The target is a protein from Nonomuraea annotated as mitochondrial inner membrane protease subunit 2, possibly just one domain of it. The site, approached here by a nanobody, consists mostly of loops around a short helix. Structures and changes in binding alike came from computation, with nothing measured in the lab.

Target sequence: MRYVVGIVLGAVAALVWLRGRFVTVTVEGVSMEPTVHPGQRLLARRTRGATGDVVVVRNPHPAPPLLVKRLAACEGEHLPAVLGGGLVPAGRVAVLGDNPHRSVDSRHFGLLPASHVVAVIRSLPPRGEQ

Starting nanobody: QVQLVESGGGLVQAGGSLRLSCTASGYIFSLLSMAWYRQAPGKERELVAAITYDGRTNYADSVKGRFTISRDNTKNTVSLQMDSLKPEDTAVYYCNAYKPDRFTGDLEDFWGQGTQVTVSS

Predicted complex (target, then binder):
């Protein structure tokens, strides 16, 4: 009896811990097409991510407050040619939308503080692995 | 609707300078982010320089150290100072204004008619 209660309490604590690490994100725009479509619900983990990940970032413009973009380069890596080349400085990242004709991204606002990466989308393959 | 009018293009010898200007109307200029693009014959349009609504700048590698983008919110203008010009800078230069859609964050952009810059050897 006491071992069954301990197992149930351990499972509930693990479920609460997992819910604290993950969030559902609903995409509103088309900047990540064809990878992500408007209205699509995605599972995200609250972490910084790596190059190639689809990430949730703070918008440098006042609205909307968050954007979904692809992490194009992290500190110490080379910027893609579309961003003018060169190395990413410490504490910075570059982001790009997968739909360049409809995306406001680092081509427009430059590099973001790495701390502006809020979450990583976990339900999509990283772009650069293929 | 945002309207953009470029000026300052022309013919210049290599090593010379030009200053492009673009005046925006039809929206609150201090909320627009601005850019200059260029397109040479037979090539794709490429970013030259961008300046955000709050003044942060970004440059193509090919123009860093030679070109300077600036904005004047009191005159509703963005300018591109082009120094140490090379024949390969020859192109039509386009003013671009952009803002994110307030709900989706997607690109809303506007284009000028273009101004020719020709750099002779």

Numbering runs sequentially along each chain, without an antibody scheme. In the starting model, the nanobody's CDR3 loop lay against target residues 28–31 and 102–104 and reached His108 in the helix, while CDR1 and CDR2 met target His61. Each variant was built on the baseline, the best design so far, and dropped unless it improved on it.

## Variant 1: Arg102Glu/Thr104Val

In CDR3, Arg102 grazed target Ala63 and Pro64, and Thr104 rested on target Glu28 and Gly29. With Arg102Glu/Thr104Val installed, the nanobody was predicted to be a far inferior binder. No reliable complex emerged, leaving the charge reversal and the lost hydroxyl both under suspicion.

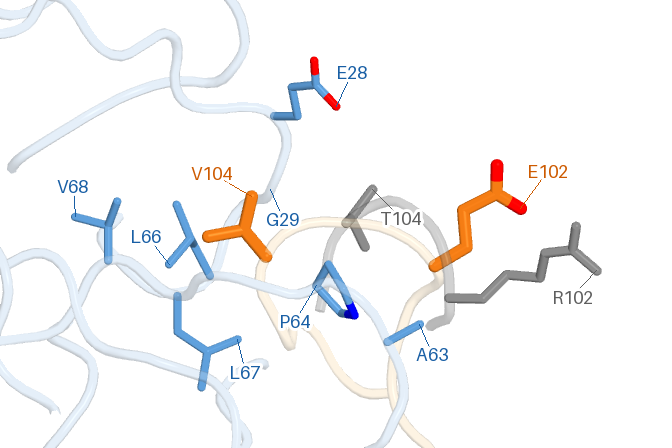
Arg102Glu/Thr104Val near target Glu28, Gly29, Ala63 and Pro64, with old side chains gray, new ones orange and target residues blue. These views use one predicted model apiece and draw its polar contacts as dashes; a bond that most other predictions lack is treated as absent in the text.

## Variant 2: Ser33Asp/Leu107Phe

CDR1's Ser33 hydrogen-bonded to target His61. CDR3's Leu107 packed along target residues 102–104 and formed a backbone hydrogen bond with target Arg102. Here's the deal with Ser33Asp/Leu107Phe: modelled binding was much worse. Its placement was uncertain, but the ring may have crowded the target loop.

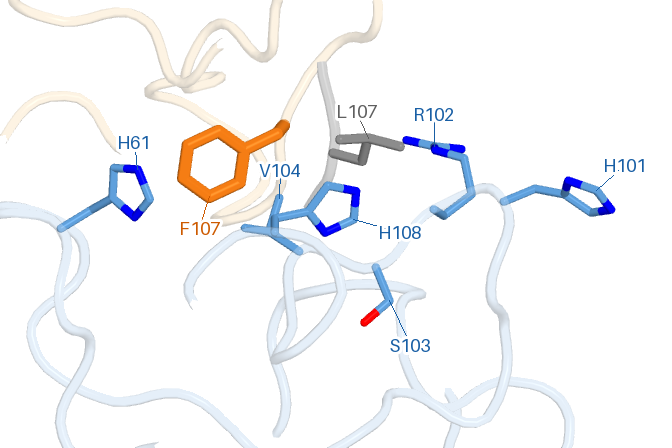
Leu107Phe, overlaid on the earlier pose, near target Arg102, Ser103 and Val104.

## Variant 3: Thr52Pro/Gly105Leu

CDR2's Thr52 leaned on target Phe109, and CDR3's Gly105 brushed target Pro64, Leu67 and Val104. Adding Thr52Pro/Gly105Leu was expected to make binding much weaker. The nanobody found no convincing position. Proline removes a backbone hydrogen-bond donor and leucine limits bends open to glycine, so either could have distorted a loop.

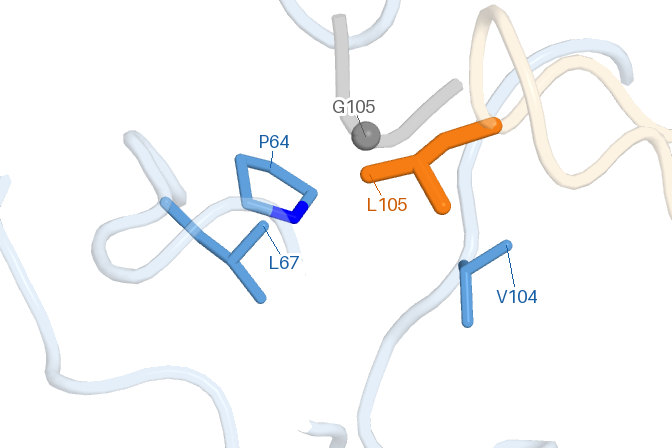
Gly105Leu near target Pro64, Leu67 and Val104.

## Variant 4: Thr104Asp/Leu107Gly

Thr104 sat against target Glu28 and Gly29, and Leu107 against target residues 102–104. Relative to the baseline, predicted binding for Thr104Asp/Leu107Gly deteriorated sharply. There was no dependable structure to inspect, though aspartate could have been repelled by target Glu28.

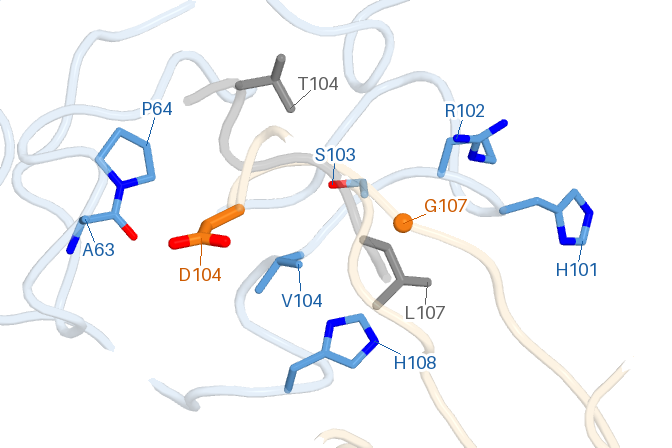
Thr104Asp/Leu107Gly with target Ala63, Pro64 and residues 101–104.

## Variant 5: Tyr98Leu/Leu107Gly

CDR3's Tyr98 packed against target Val104 and His108 and hydrogen-bonded to the latter's backbone. Leu107 still lined target residues 102–104. With Tyr98Leu/Leu107Gly installed, the design was predicted to be a superior binder, and it became the baseline.

Leu98 kept the packing without the hydrogen bond, while Gly107 kept only its backbone bond to target Arg102. The nanobody lost contacts from Ser33 to target His61, Thr52 to Phe109 and Tyr53 to Pro62. However, framework Glu46 and Leu47 gained target Ala81, with Leu47 bonding to its backbone and packing on Leu83. Smaller side chains perhaps let the nanobody settle differently. Gly107 was evidently acceptable in this setting, casting suspicion on Thr104Asp in variant 4.

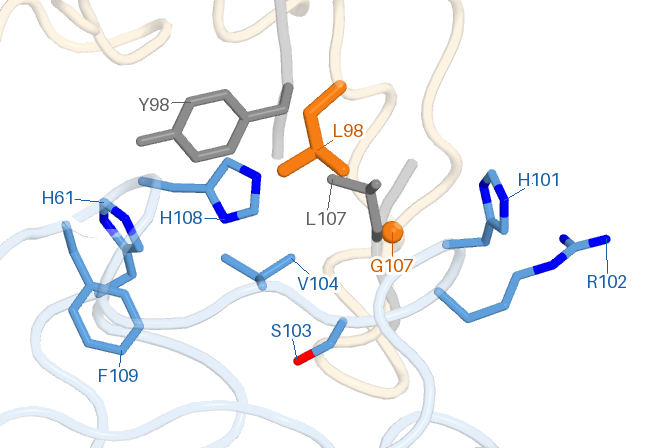
Tyr98Leu/Leu107Gly near target Arg102, Val104 and His108.

## Variant 6: Arg102Thr/Gly105Ile

The nanobody's Arg102 skimmed target Ala63 and Pro64, and Gly105 lay lightly against target Pro64, Leu67 and Val104. The story with Arg102Thr/Gly105Ile was far worse predicted binding. No trustworthy arrangement appeared. As in variant 3, a bulky residue at 105 may have hindered the loop, though neither change was tested alone.

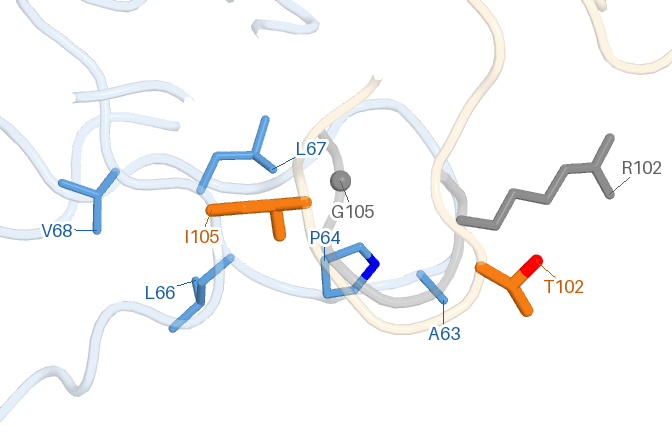
Arg102Thr/Gly105Ile near target Ala63, Pro64 and Leu67.

## Variant 7: Arg56Tyr/Gly107Asn

CDR2's Arg56 made glancing contact with target Pro60 and His61, and Gly107 held its backbone bond to target Arg102. Introducing Arg56Tyr/Gly107Asn was expected to weaken binding greatly. The complex could not be modelled with confidence. Possibly the resettled loop had little room for a side chain at 107.

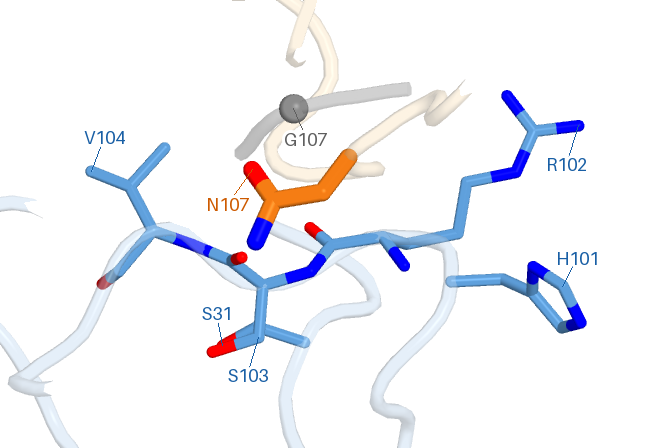
Gly107Asn, overlaid on the earlier pose, near target Ser31 and residues 101–104.

## Variant 8: Thr52Leu/Gly107Glu

Thr52 now just reached target His108, while Gly107 paired with the backbone of target Arg102. Against the baseline, computed binding for Thr52Leu/Gly107Glu fell steeply. Without a credible pose, no salt bridge to that arginine could be established. Added bulk at either position might have been responsible.

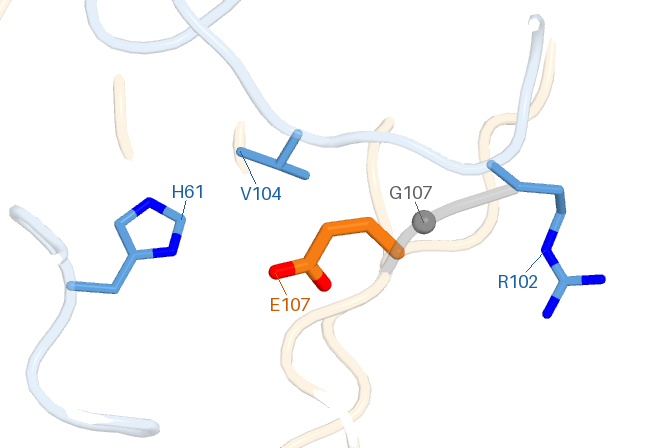
Gly107Glu with target His61, Arg102 and Val104.

## Variant 9: Arg56Gly/Leu98Tyr

Arg56 sat at the edge of target Pro60 and His61, and Leu98 nestled against target Val104 and His108. With Arg56Gly/Leu98Tyr installed, the nanobody was modelled as a far poorer binder. Its position was unresolved. Restoring tyrosine may have undone the fit gained in variant 5, or Arg56 mattered more than its light contacts suggested.

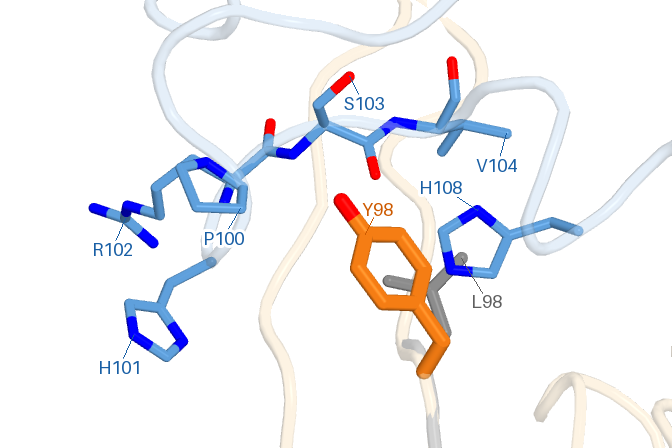
Leu98Tyr near target Val104 and His108.

## Variant 10: Asp106Ser/Glu108Trp

In CDR3, Asp106 packed on target Gly29 and Val30 and hydrogen-bonded to the backbone of Val30 and Ser31. Glu108 lightly touched target His101 and Arg102. The upshot for Asp106Ser/Glu108Trp was worse predicted binding.

Ser106 kept the hydrogen bonds but not the packing, and Trp108 lay against target Arg102. New bonds ran from Tyr53 to target His61 and from Gly105 to target Lys69 and Val104. These gains do not explain the decline, but removing two acids near a target arginine may have cost electrostatic attraction.

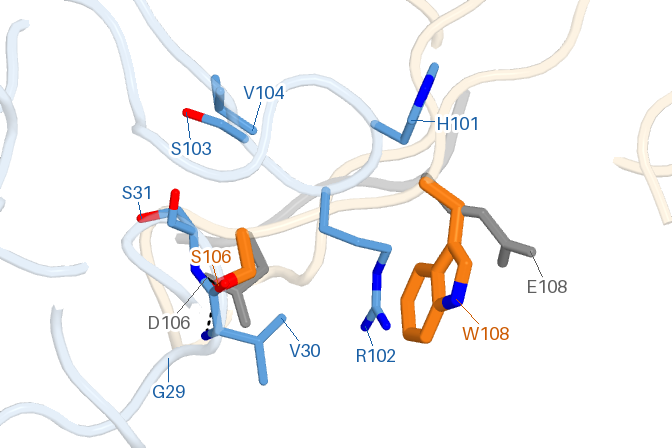
Asp106Ser/Glu108Trp near target Val30, Ser31 and Arg102.

## Variant 11: Asp54Lys/Asp109Gly

CDR2's Asp54 grazed target His61. CDR3's Asp109 formed a salt bridge with target Arg107 and a backbone bond with target His101. Adding Asp54Lys/Asp109Gly was predicted to loosen binding considerably.

Lys54 only brushed target Pro62, and Gly109 kept just the backbone bond. Thr52 and Asn58 picked up packing on target His61 and Gly110, respectively, but Leu47 lost its bond to target Ala81. Giving up the salt bridge with no replacement side chain probably contributed.

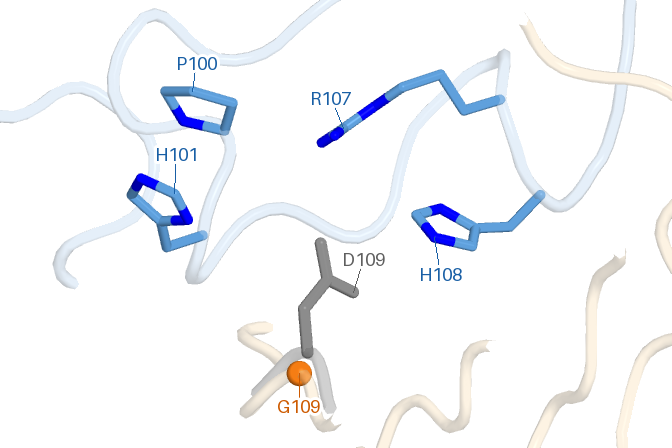
Asp109Gly near target His101 and Arg107.

## Variant 12: Leu98His/Phe103Tyr

Leu98 packed against target Val104 and His108, while CDR3's Phe103 skimmed target Pro64. Compared with the baseline, predicted binding for Leu98His/Phe103Tyr declined. His98 kept the packing and added a hydrogen bond to target His108, and Tyr103 remained peripheral. The contacts offer no clear explanation, although burying a polar ring can cost more than a hydrogen bond repays.

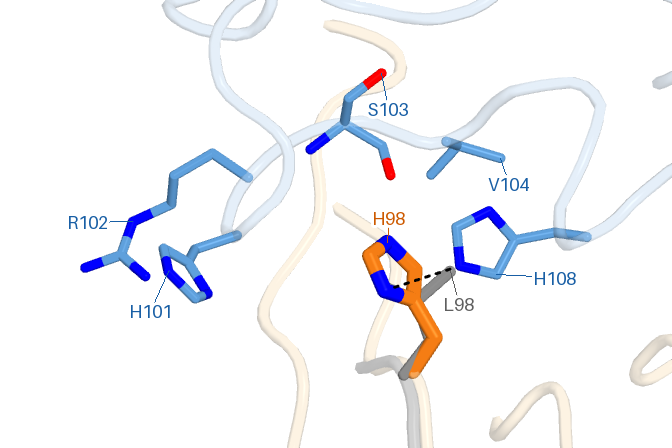
Leu98His near target Val104 and His108.

## Variant 13: Pro100Glu/Asp109His

CDR3's Pro100 had no consistent target contact by this stage, and Asp109 engaged target Arg107 and the backbone of His101. With Pro100Glu/Asp109His installed, the nanobody was predicted to be a better binder, and both mutations joined the baseline.

Glu100 hydrogen-bonded to target His61 and packed on Val104. His109 gave up the salt bridge but lay against target His101 and bonded to the backbone of Ser103. The nanobody's Asn58 and Asn96 also gained hydrogen bonds to target His108. A longer polar side chain at 100 plausibly bridged a gap, and histidine, unlike glycine, offered something in exchange for the salt bridge.

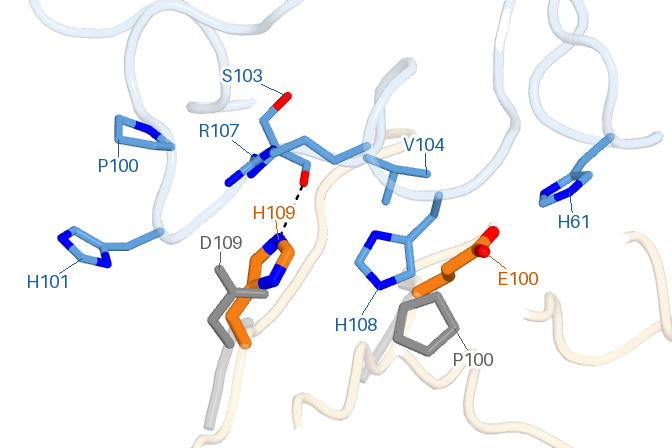
Pro100Glu/Asp109His near target His61, His101, Ser103 and Val104.

## Variant 14: Arg102Glu/Asp106Gly

The nanobody's Arg102 still grazed target Ala63 and Pro64, and Asp106 gripped target residues 29–31. Here's how Arg102Glu/Asp106Gly fared: it was computed to bind much worse.

Glu102 stayed marginal, while Gly106 lost the hydrogen bonds and merely brushed target Arg102 and Val104. Asn58 also released target His108. New contacts from Glu108 to target Arg102 and His109 to target Pro100 apparently could not compensate. Losing the anchor at 106 seems a likely cause, though every variant replacing the nanobody's Arg102 fared badly.

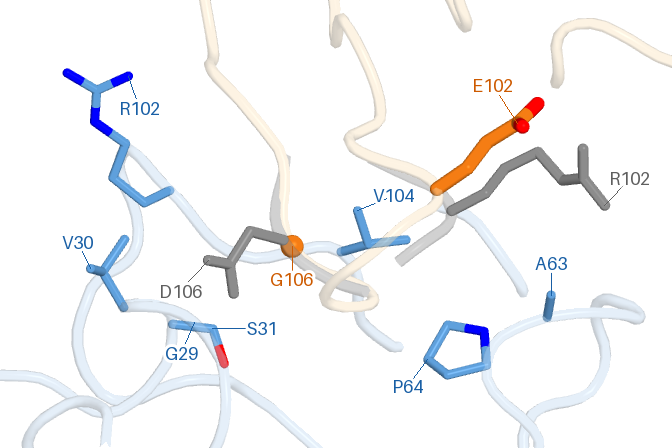
Arg102Glu/Asp106Gly near target Val30, Ser31, Ala63 and Pro64.

## Variant 15: Asp101Glu/Asp106Ser

CDR3's Asp101 made slight contact with target Pro64, and Asp106 packed and hydrogen-bonded along target residues 29–31. Adding Asp101Glu/Asp106Ser was expected to make binding tighter, and this became the baseline.

Glu101, one carbon longer, formed a salt bridge with target Arg102. Ser106 preserved the bonds to the backbone of target Val30 and Ser31. Ala50 gained packing on target His108, Phe103 settled on target Ala63, and Gly105's backbone bonded to target Lys69. Serine had accompanied a decline in variant 10, so its benefit remains unproven. It may work when nearby acids still complement the target arginine.

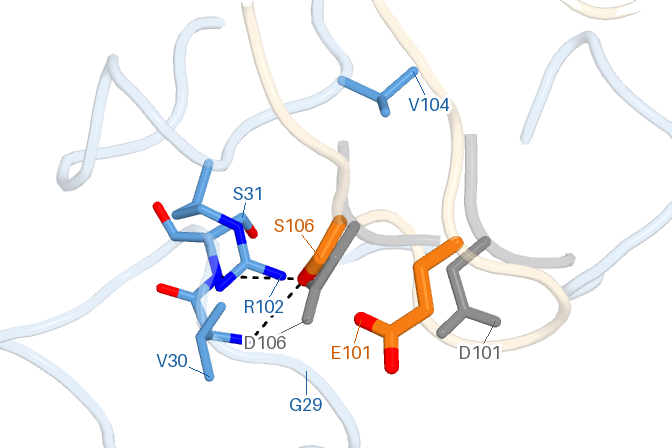
Asp101Glu/Asp106Ser near target Val30, Ser31 and Arg102.

## Variant 16: Ala50Arg/Leu98Phe

CDR2's Ala50 and CDR3's Leu98 both pressed against target His108, with Leu98 also touching Val104. Relative to the baseline, predicted binding for Ala50Arg/Leu98Phe dropped sharply. No well-defined complex emerged, but enlarging two side chains beside the same histidine could have overcrowded it.

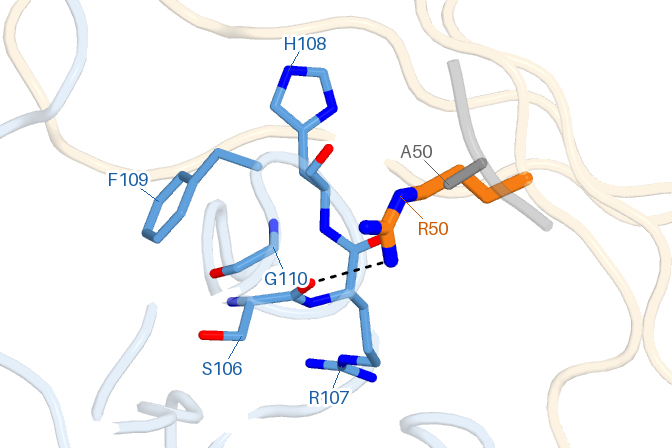
Ala50Arg near target Arg107, His108 and Phe109.

## What the target wants

The best design was variant 15, carrying Tyr98Leu/Pro100Glu/Asp101Glu/Asp106Ser/Leu107Gly/Asp109His. It had a confidently modelled interface and was predicted to bind far better than the starting nanobody.

Final nanobody: QVQLVESGGGLVQAGGSLRLSCTASGYIFSLLSMAWYRQAPGKERELVAAITYDGRTNYADSVKGRFTISRDNTKNTVSLQMDSLKPEDTAVYYCNALKEERFTGSGEHFWGQGTQVTVSS

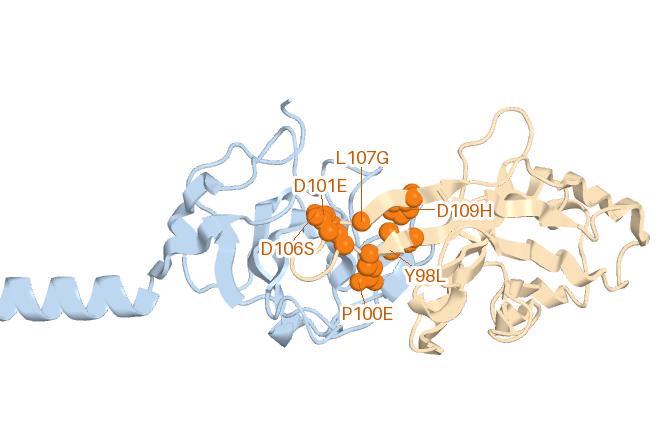
The final complex, with the target pale blue, the nanobody pale orange and side chains that differ from the start as orange spheres.

Mutations always came in pairs, so single-position preferences are inferences. The predictions favor modest side chains around target His108: the nanobody's Ala50, Thr52 and Leu98 for packing, and Asn58 and Asn96 for hydrogen bonds. The framework contributed too, with Leu47 and Asp61 bonding to the backbone of target Ala81 and Gly84, respectively.

In CDR3, the predictions favor glutamates at 100 and 101, long enough to reach target His61 and Arg102, and histidine at 109 against target His101. Position 106 appears to need a short hydrogen-bonding side chain, serine or aspartate, for the backbone of target Val30 and Ser31. Glycine seems best at 105 and 107, where the nanobody's backbone does the bonding.

The predictions argue against bulk at those glycines or at 50, rings at 98, and stripping the side chain from 106 or 109. They also counsel caution in replacing the nanobody's Arg56, Arg102 or Thr104, since every variant that did so fared much worse, even where the original contact looked slight.